Side-chain replacements in a minibinder against endoribonuclease YbeY

The starting design is a 68-residue minibinder that meets its target through a strand, a helix and an N-terminal loop. The target is endoribonuclease YbeY, or possibly one domain of it, from an unclassified Candidatus Omnitrophota organism.

Target sequence: MTEGVKLPFSKEKAVRYAEKILSILGNRAGSICILFTDDALIRRLNKRYRKRDKSTDVLAFETGDIIISAETAARNSRGFGSTLADELKLYMIHGILHLSGYDDTTSPKKETMRIMEERVLKRL

Starting binder sequence: MPLKLLKRKKRKPPKTVEEAKEQIKDLLKEFDIDPEDYEKLFFIVVLDGGNRVYLPAPFLDEEEEEEQ

In silico complex, binder last:
Amino acid sequence: MTEGVKLPFSKEKAVRYAEKILSILGNRAGSICILFTDDALIRRLNKRYRKRDKSTDVLAFETGDIIISAETAARNSRGFGSTLADELKLYMIHGILHLSGYDDTTSPKKETMRIMEERVLKRL
Amino acid sequence: MPLKLLKRKKRKPPKTVEEAKEQIKDLLKEFDIDPEDYEKLFFIVVLDGGNRVYLPAPFLDEEEEEEQ
């Protein structure tokens, strides 16, 4: 584990974001655990659980565990011209949407996910 | 963002802080995370039933569990 990307909000703020996302979505997914980490750890997990030896932005488990690479978020936010905070919020929203039964396996479902993510982000 | 829900060892959602701590300890072992790295991690936990907590990494040390 390196020093990694410094998060742009406190752990307390991150909890409040997660609480608000859950409230907006009206879901009862049970307990959730969100881990913000680096590319090295998420790459190891991606290889172990998805058989892909590369980093990724988010991994989510049926048990309610959401793993987010803050380093990937930082690179992606720069590429999109967005803030790191908004990018991390999007990853949290994305993971919780999947736990709530949404998916992105087809183009219409991907568009539904995108619309939901945008709506929730604007209310945070 | 390619995302598919992944499977790991099934567990019941925790209802208390103590259950959440136990399950986080199991998660860290399953992910093979060195204890030296715990302070570098951000964890947040939202419990079922509307109880929501922040669980900082130091709660994972045995010193936090001693009553003396």

Binder Phe42, Ile44 and Val46 pair backbone to backbone with target Phe36, Ile34 and Ile32, extending the target's sheet. From the binder's first helix, Phe31 rests against target Leu45, Tyr49, Phe61 and Ile67. In the N-terminal loop, binder Leu5 and Leu6 lie along target residues 59 to 62, and binder Arg8 forms a salt bridge with target Asp65. Binding was never measured, and every structure and outcome here is a computed prediction.

1. L5F+I44V, within the binding region, is predicted to disfavor binding. Binder Leu5 fits against target Ala60, Phe61, Glu62, His98 and Leu99, whereas Phe5 finds no lasting contact, and neighboring Leu6 loses its backbone hydrogen bond to target Ala60. Binder Val44 keeps the strand pairing but no longer packs against target Ile34. This candidate cannot separate the two replacements.

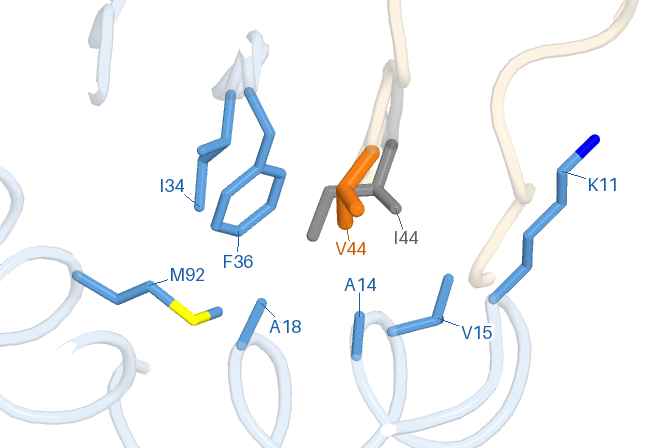
I44V near target Ala14, Val15 and Ile34, with the old side chain gray, the new one orange and target residues blue. Only one of the repeated predictions is pictured each time, with dashes for its possible hydrogen bonds; only those that persist from model to model count as bonds in the text.

2. V46F merits a look because it leaves predicted binding about where it was. On the binder strand, the ring trades packing with target Ile32 for Ala18 and Glu19, while keeping Leu22 and the backbone pairing. Gains and losses appear to cancel.

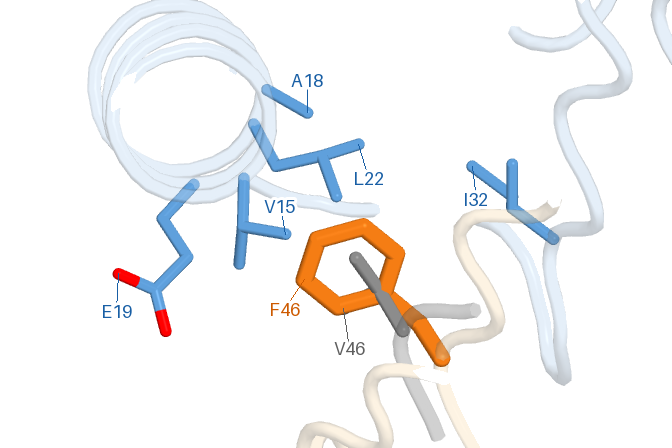
V46F near target Ala18, Glu19, Leu22 and Ile32.

3. Relative to the running best, R8D+F42M makes the predicted interaction weaker. Binder Asp8 loses the arginine's packing on target Phe61 and its salt bridge to Asp65, while binder Met42 keeps the phenylalanine's partners. Reversing the charge near an acidic target residue is the likelier cause, although neither replacement is tested alone.

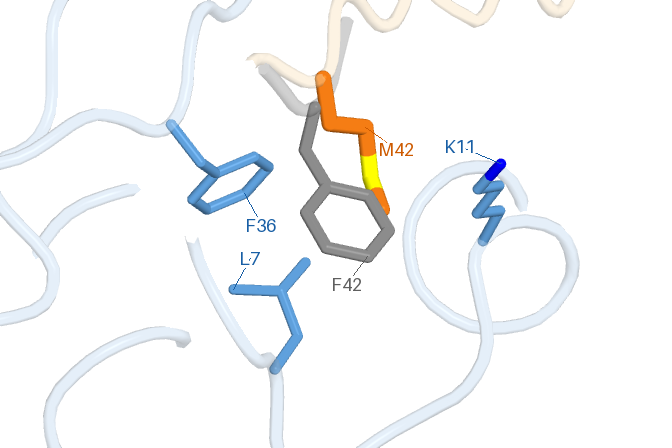
F42M near target Leu7, Lys11 and Phe36.

4. Computationally, the binder carrying Q23Y binds more favorably than the running best. Gln23, in the binder's first helix, has no persistent target contact. Tyr23 packs against target Asp65 and hydrogen-bonds to both that residue and the Thr63 backbone, probably because its long, rigid ring carries a hydroxyl within reach. This candidate becomes the running best.

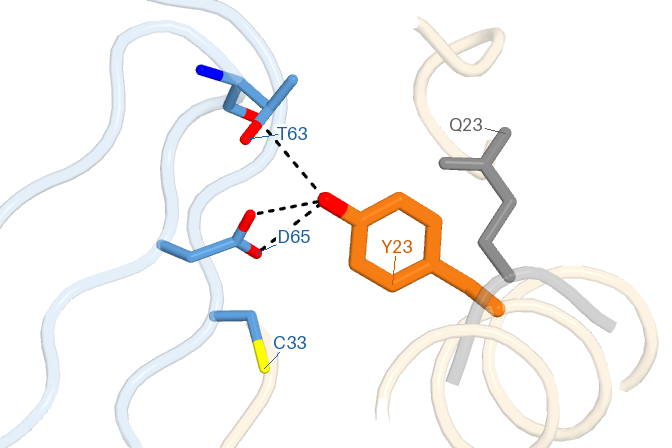
Q23Y near target Cys33, Thr63 and Asp65.

5. The L3F variant is predicted to bind the target about as well as the running best. In the binder's N-terminal loop, Leu3 touches target Thr105, whereas Phe3 lies against Val58, Ala60, His94 and His98. The wider contact brings no clear advantage, and the replacement is not kept.

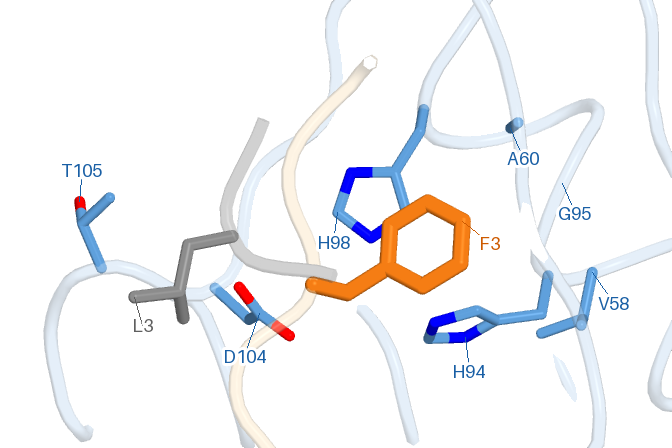
L3F near target Val58, Ala60, His94, His98 and Thr105.

6. L55I, at the margin of the binding region, has a neutral influence on predicted binding. Leu55, in a binder loop, only grazes target Lys11, and Ile55 makes no regular contact, so there is probably little to lose.

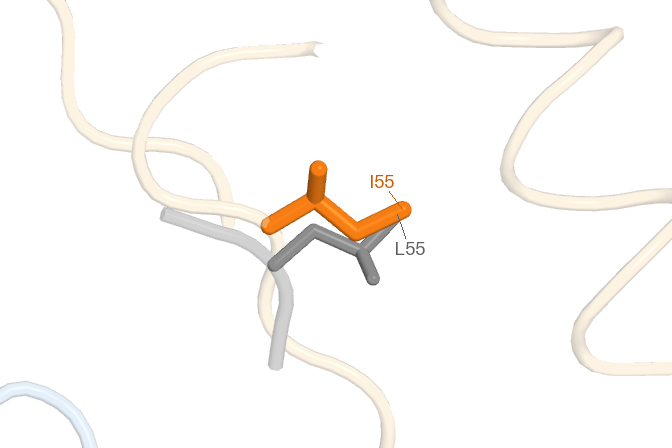
L55I, with no target residue close enough to be drawn.

7. L6M+L27F merits a look because it impairs predicted binding. Binder Met6 keeps the leucine's contacts and adds target Tyr49, while Phe27, in the first helix, adds target Leu35 and Ile67 to its contact with Asp65. However, binder Arg8 loses a hydrogen bond to target Thr63. The bulkier side chains may disturb their neighbors, but the contacts do not clearly explain the decline.

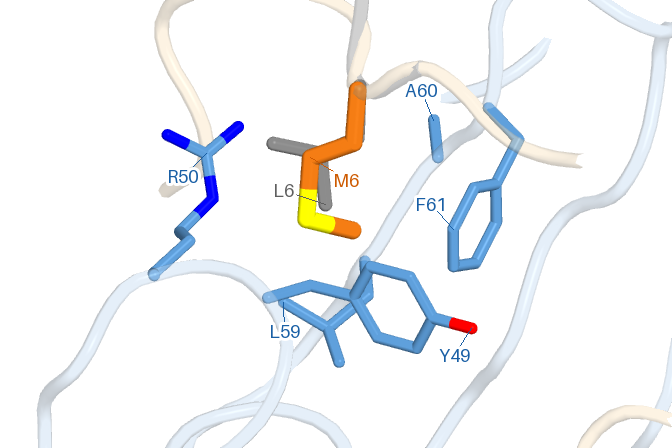
L6M near target Tyr49, Arg50, Leu59 and Phe61.

8. Relative to the running best, I44V makes the predicted interaction neither stronger nor weaker. One methyl group shorter, binder Val44 gives up packing with target Ile34 but retains Ala14, Val15 and the strand hydrogen bonding. This points to L5F as the costly replacement in candidate 1, although that candidate lacked Tyr23.

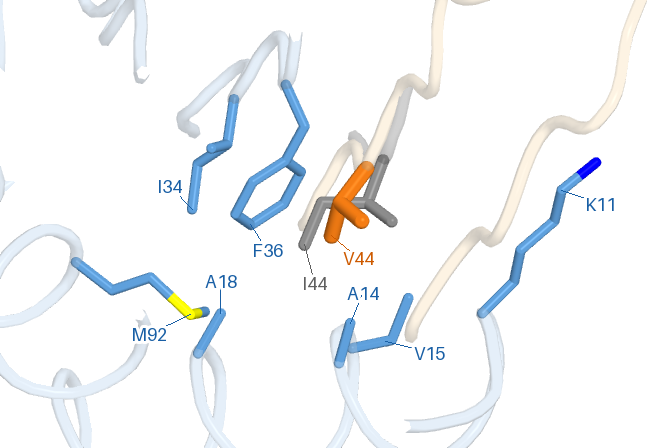
I44V near target Ala14, Val15 and Ile34.

9. Computationally, the binder carrying L55Q binds comparably to the running best. Binder Gln55 packs against and hydrogen-bonds to target Lys11, which the leucine only brushes. A polar contact at the edge of the interface competes with water, which may explain why it adds so little.

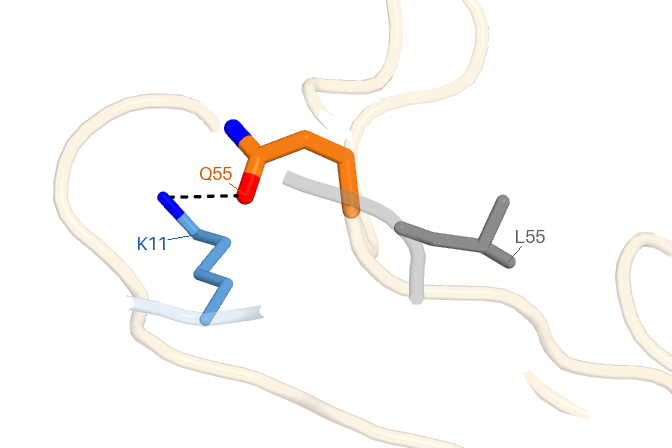
L55Q near target Lys11.

10. The F31D+I44Y variant is predicted to bind the target much worse. Binder Asp31 gains a hydrogen bond to target Tyr49 but loses Phe61, Ile67 and the backbone bond to Arg44. Binder Tyr44 only skims the target and loses its strand pairing with Ile34. A charge on a hydrophobic patch and an oversized ring on the strand could each be responsible.

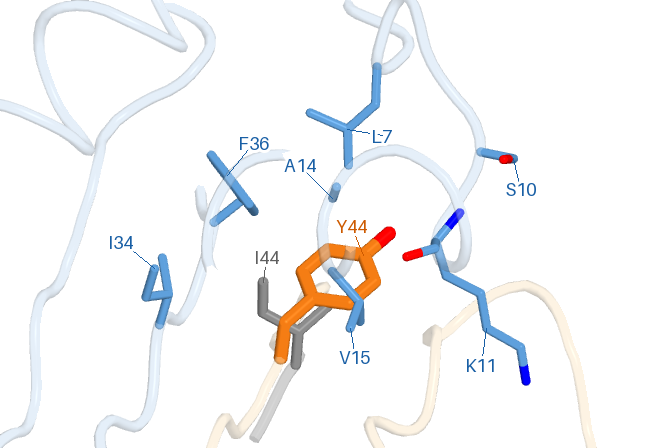
I44Y near target Ala14, Val15, Ile34 and Phe36.

11. I33D+R52I, within the binding region, strongly disfavors predicted binding. In the loop after the binder's first helix, Asp33 abandons the isoleucine's contact with target Leu41. Binder Ile52 still touches target Val15 and Glu19 and no longer puts a positive charge near Arg16, but it forfeits the Glu19 salt bridge. Both losses plausibly contribute.

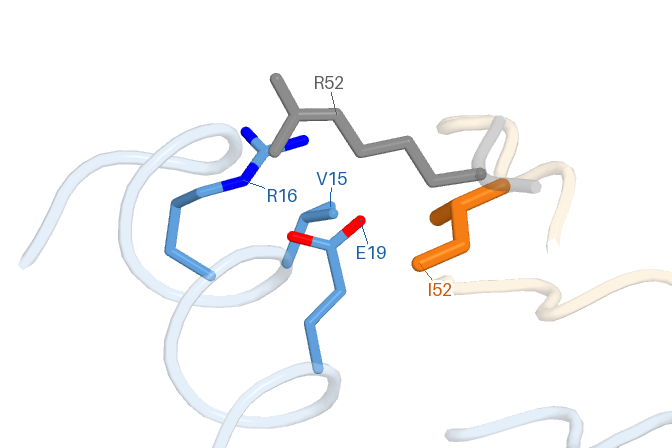
R52I near target Val15, Arg16 and Glu19.

12. D32R+I33H merits a look because it impairs predicted binding. Binder Arg32 loses the aspartate's backbone hydrogen bond to target Arg44 and brings a positive charge close to target Arg48. Binder His33 still contacts target Leu41, though it is more polar than isoleucine. Charge repulsion is a reasonable explanation, but it is not isolated here.

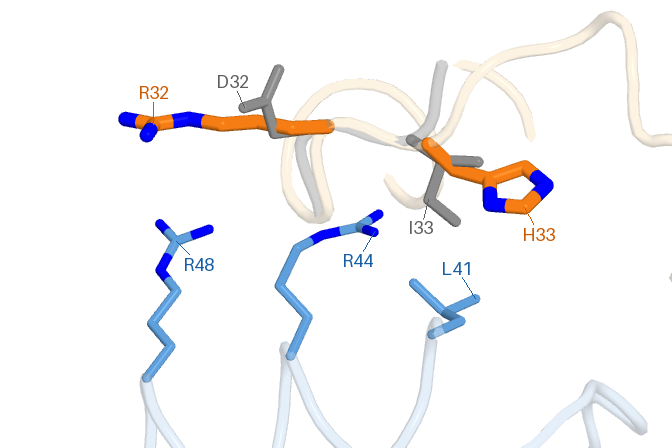
D32R+I33H near target Leu41, Arg44 and Arg48.

13. Relative to the running best, I33S makes the predicted interaction weaker. Binder Ser33 makes only glancing contact with target Leu41 and Arg44, where isoleucine packs against Leu41. This single replacement suggests that the position needs hydrophobic bulk, consistent with the declines in candidates carrying aspartate or histidine there.

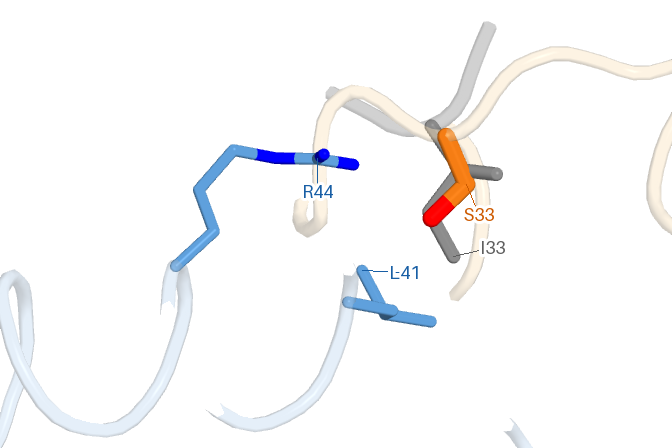
I33S near target Leu41 and Arg44.

14. Computationally, the binder carrying L3D+F43L binds more favorably than the running best. Binder Asp3 exchanges packing on target Thr105 for faint contact with His98, Asp103, Asp104 and Thr105, and adjacent Pro2 gains target Val58. On the binder strand, Leu43 covers target Cys33 and Leu35, as the phenylalanine does. These contacts do not account for the gain, and neither replacement can be credited alone. Both join Q23Y in the running best.

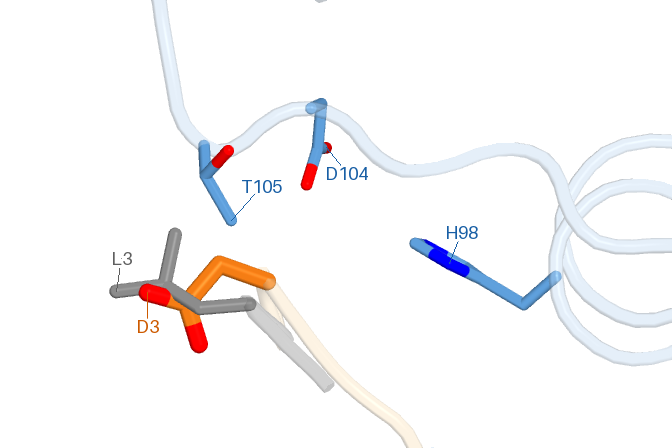
L3D near target His98, Asp104 and Thr105.

15. The Y54M variant is predicted to bind the target about the same. In the current complex, neither tyrosine nor methionine at this binder loop position stays in contact with the target, which probably explains the tolerance.

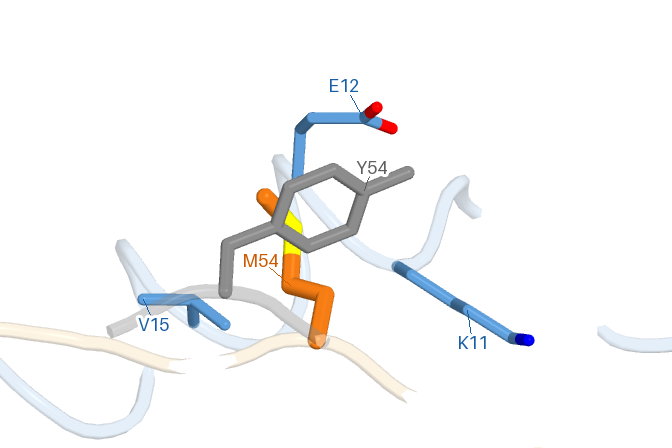
Y54M near target Lys11, Glu12 and Val15.

16. D48E, within the binding region, has a neutral influence on predicted binding. Just beyond the binder strand, Glu48 preserves the negative charge, the packing on target Gly30 and the backbone hydrogen bond to target Ser31.

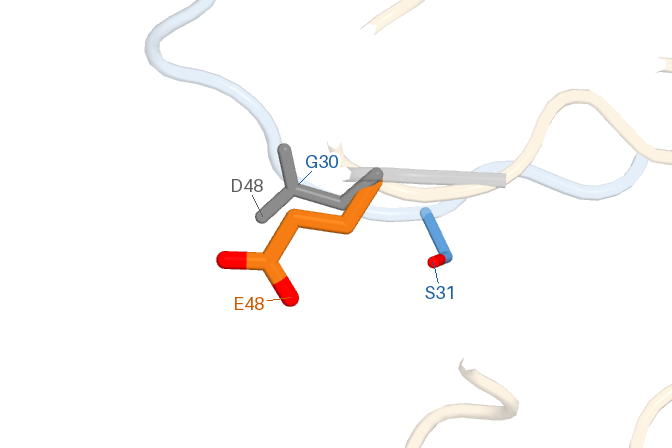
D48E near target Gly30 and Ser31.

17. V46I+D48E merits a look because it does not appreciably move predicted binding. Binder Ile46 adds target Val15, Ala18 and Glu19 to the valine's partners, and binder Glu48 keeps its hold on target Gly30 and Ser31. As with phenylalanine, extra bulk at position 46 seems to be accommodated without benefit.

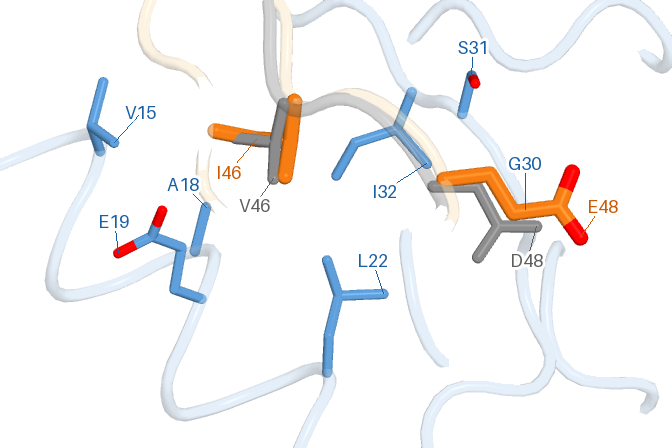
V46I+D48E near target Ala18, Leu22, Gly30, Ser31 and Ile32.

18. Relative to the running best, A57S makes the predicted interaction neither stronger nor weaker. The position lies in the binder's third helix, where neither alanine nor serine engages the target consistently.

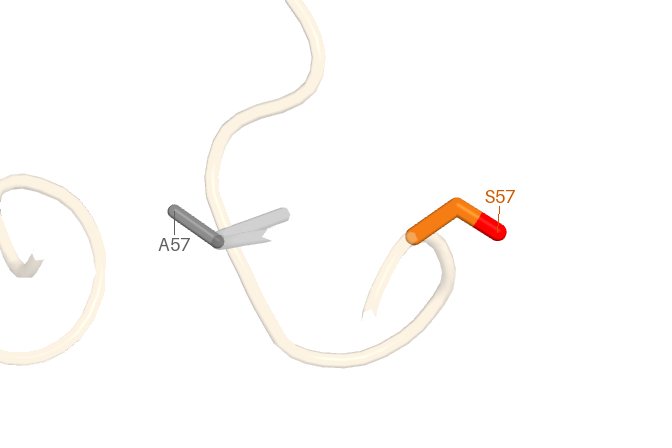
A57S, with the old binder laid onto the new pose and no target residue close enough to be drawn.

19. Computationally, the binder carrying D48A binds comparably to the running best. Binder Ala48 lacks the carboxylate yet keeps the contact with target Gly30 and the backbone hydrogen bond to Ser31. Together with the glutamate result, this suggests that the main chain does the work here.

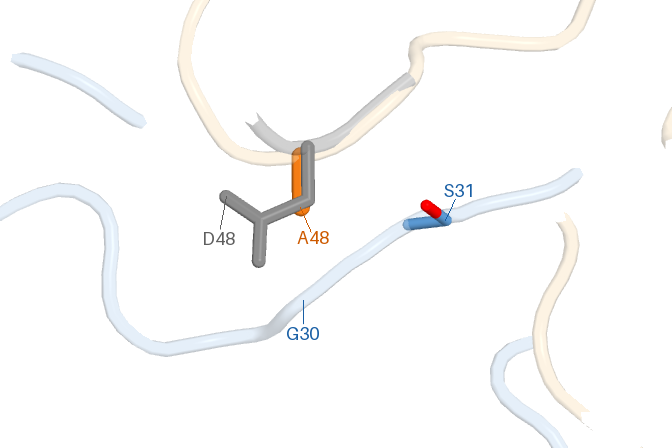
D48A near target Gly30 and Ser31.

The best design overall is candidate 14, which carries L3D+Q23Y+F43L. It has a confidently modelled interface and is predicted to bind far better than the starting design.

Final binder sequence: MPDKLLKRKKRKPPKTVEEAKEYIKDLLKEFDIDPEDYEKLFLIVVLDGGNRVYLPAPFLDEEEEEEQ

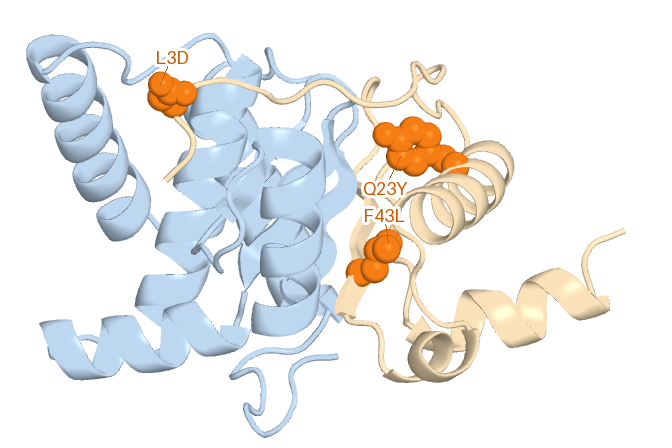
The whole final complex, with the target pale blue, the binder pale orange and side chains that differ from the start as orange spheres.

For this target, the predictions favor a binder strand paired with target Ile32, Ile34 and Phe36, with hydrophobic side chains at binder positions 42, 44 and 46. Isoleucine or valine suits position 44, while position 46 also accepts phenylalanine. The clearest single-replacement evidence supports binder Tyr23, for hydrogen bonds to target Thr63 and Asp65, and binder Ile33, for hydrophobic cover of target Leu41.

Evidence from paired replacements favors adopting binder Asp3 and Leu43 together. It also favors keeping binder Leu5, Leu6 and Leu27, Phe31 on its hydrophobic patch, and Arg8 and Arg52 opposite target Asp65 and Glu19. Binder positions 48, 54, 55 and 57 tolerate the replacements tried.

The predictions argue against a small polar residue at binder position 33 and, less certainly, against aromatic rings at 5 or 44, a negative charge at 8 or 31, and a positive charge at 32. Additional contacts alone do not reliably improve predicted binding.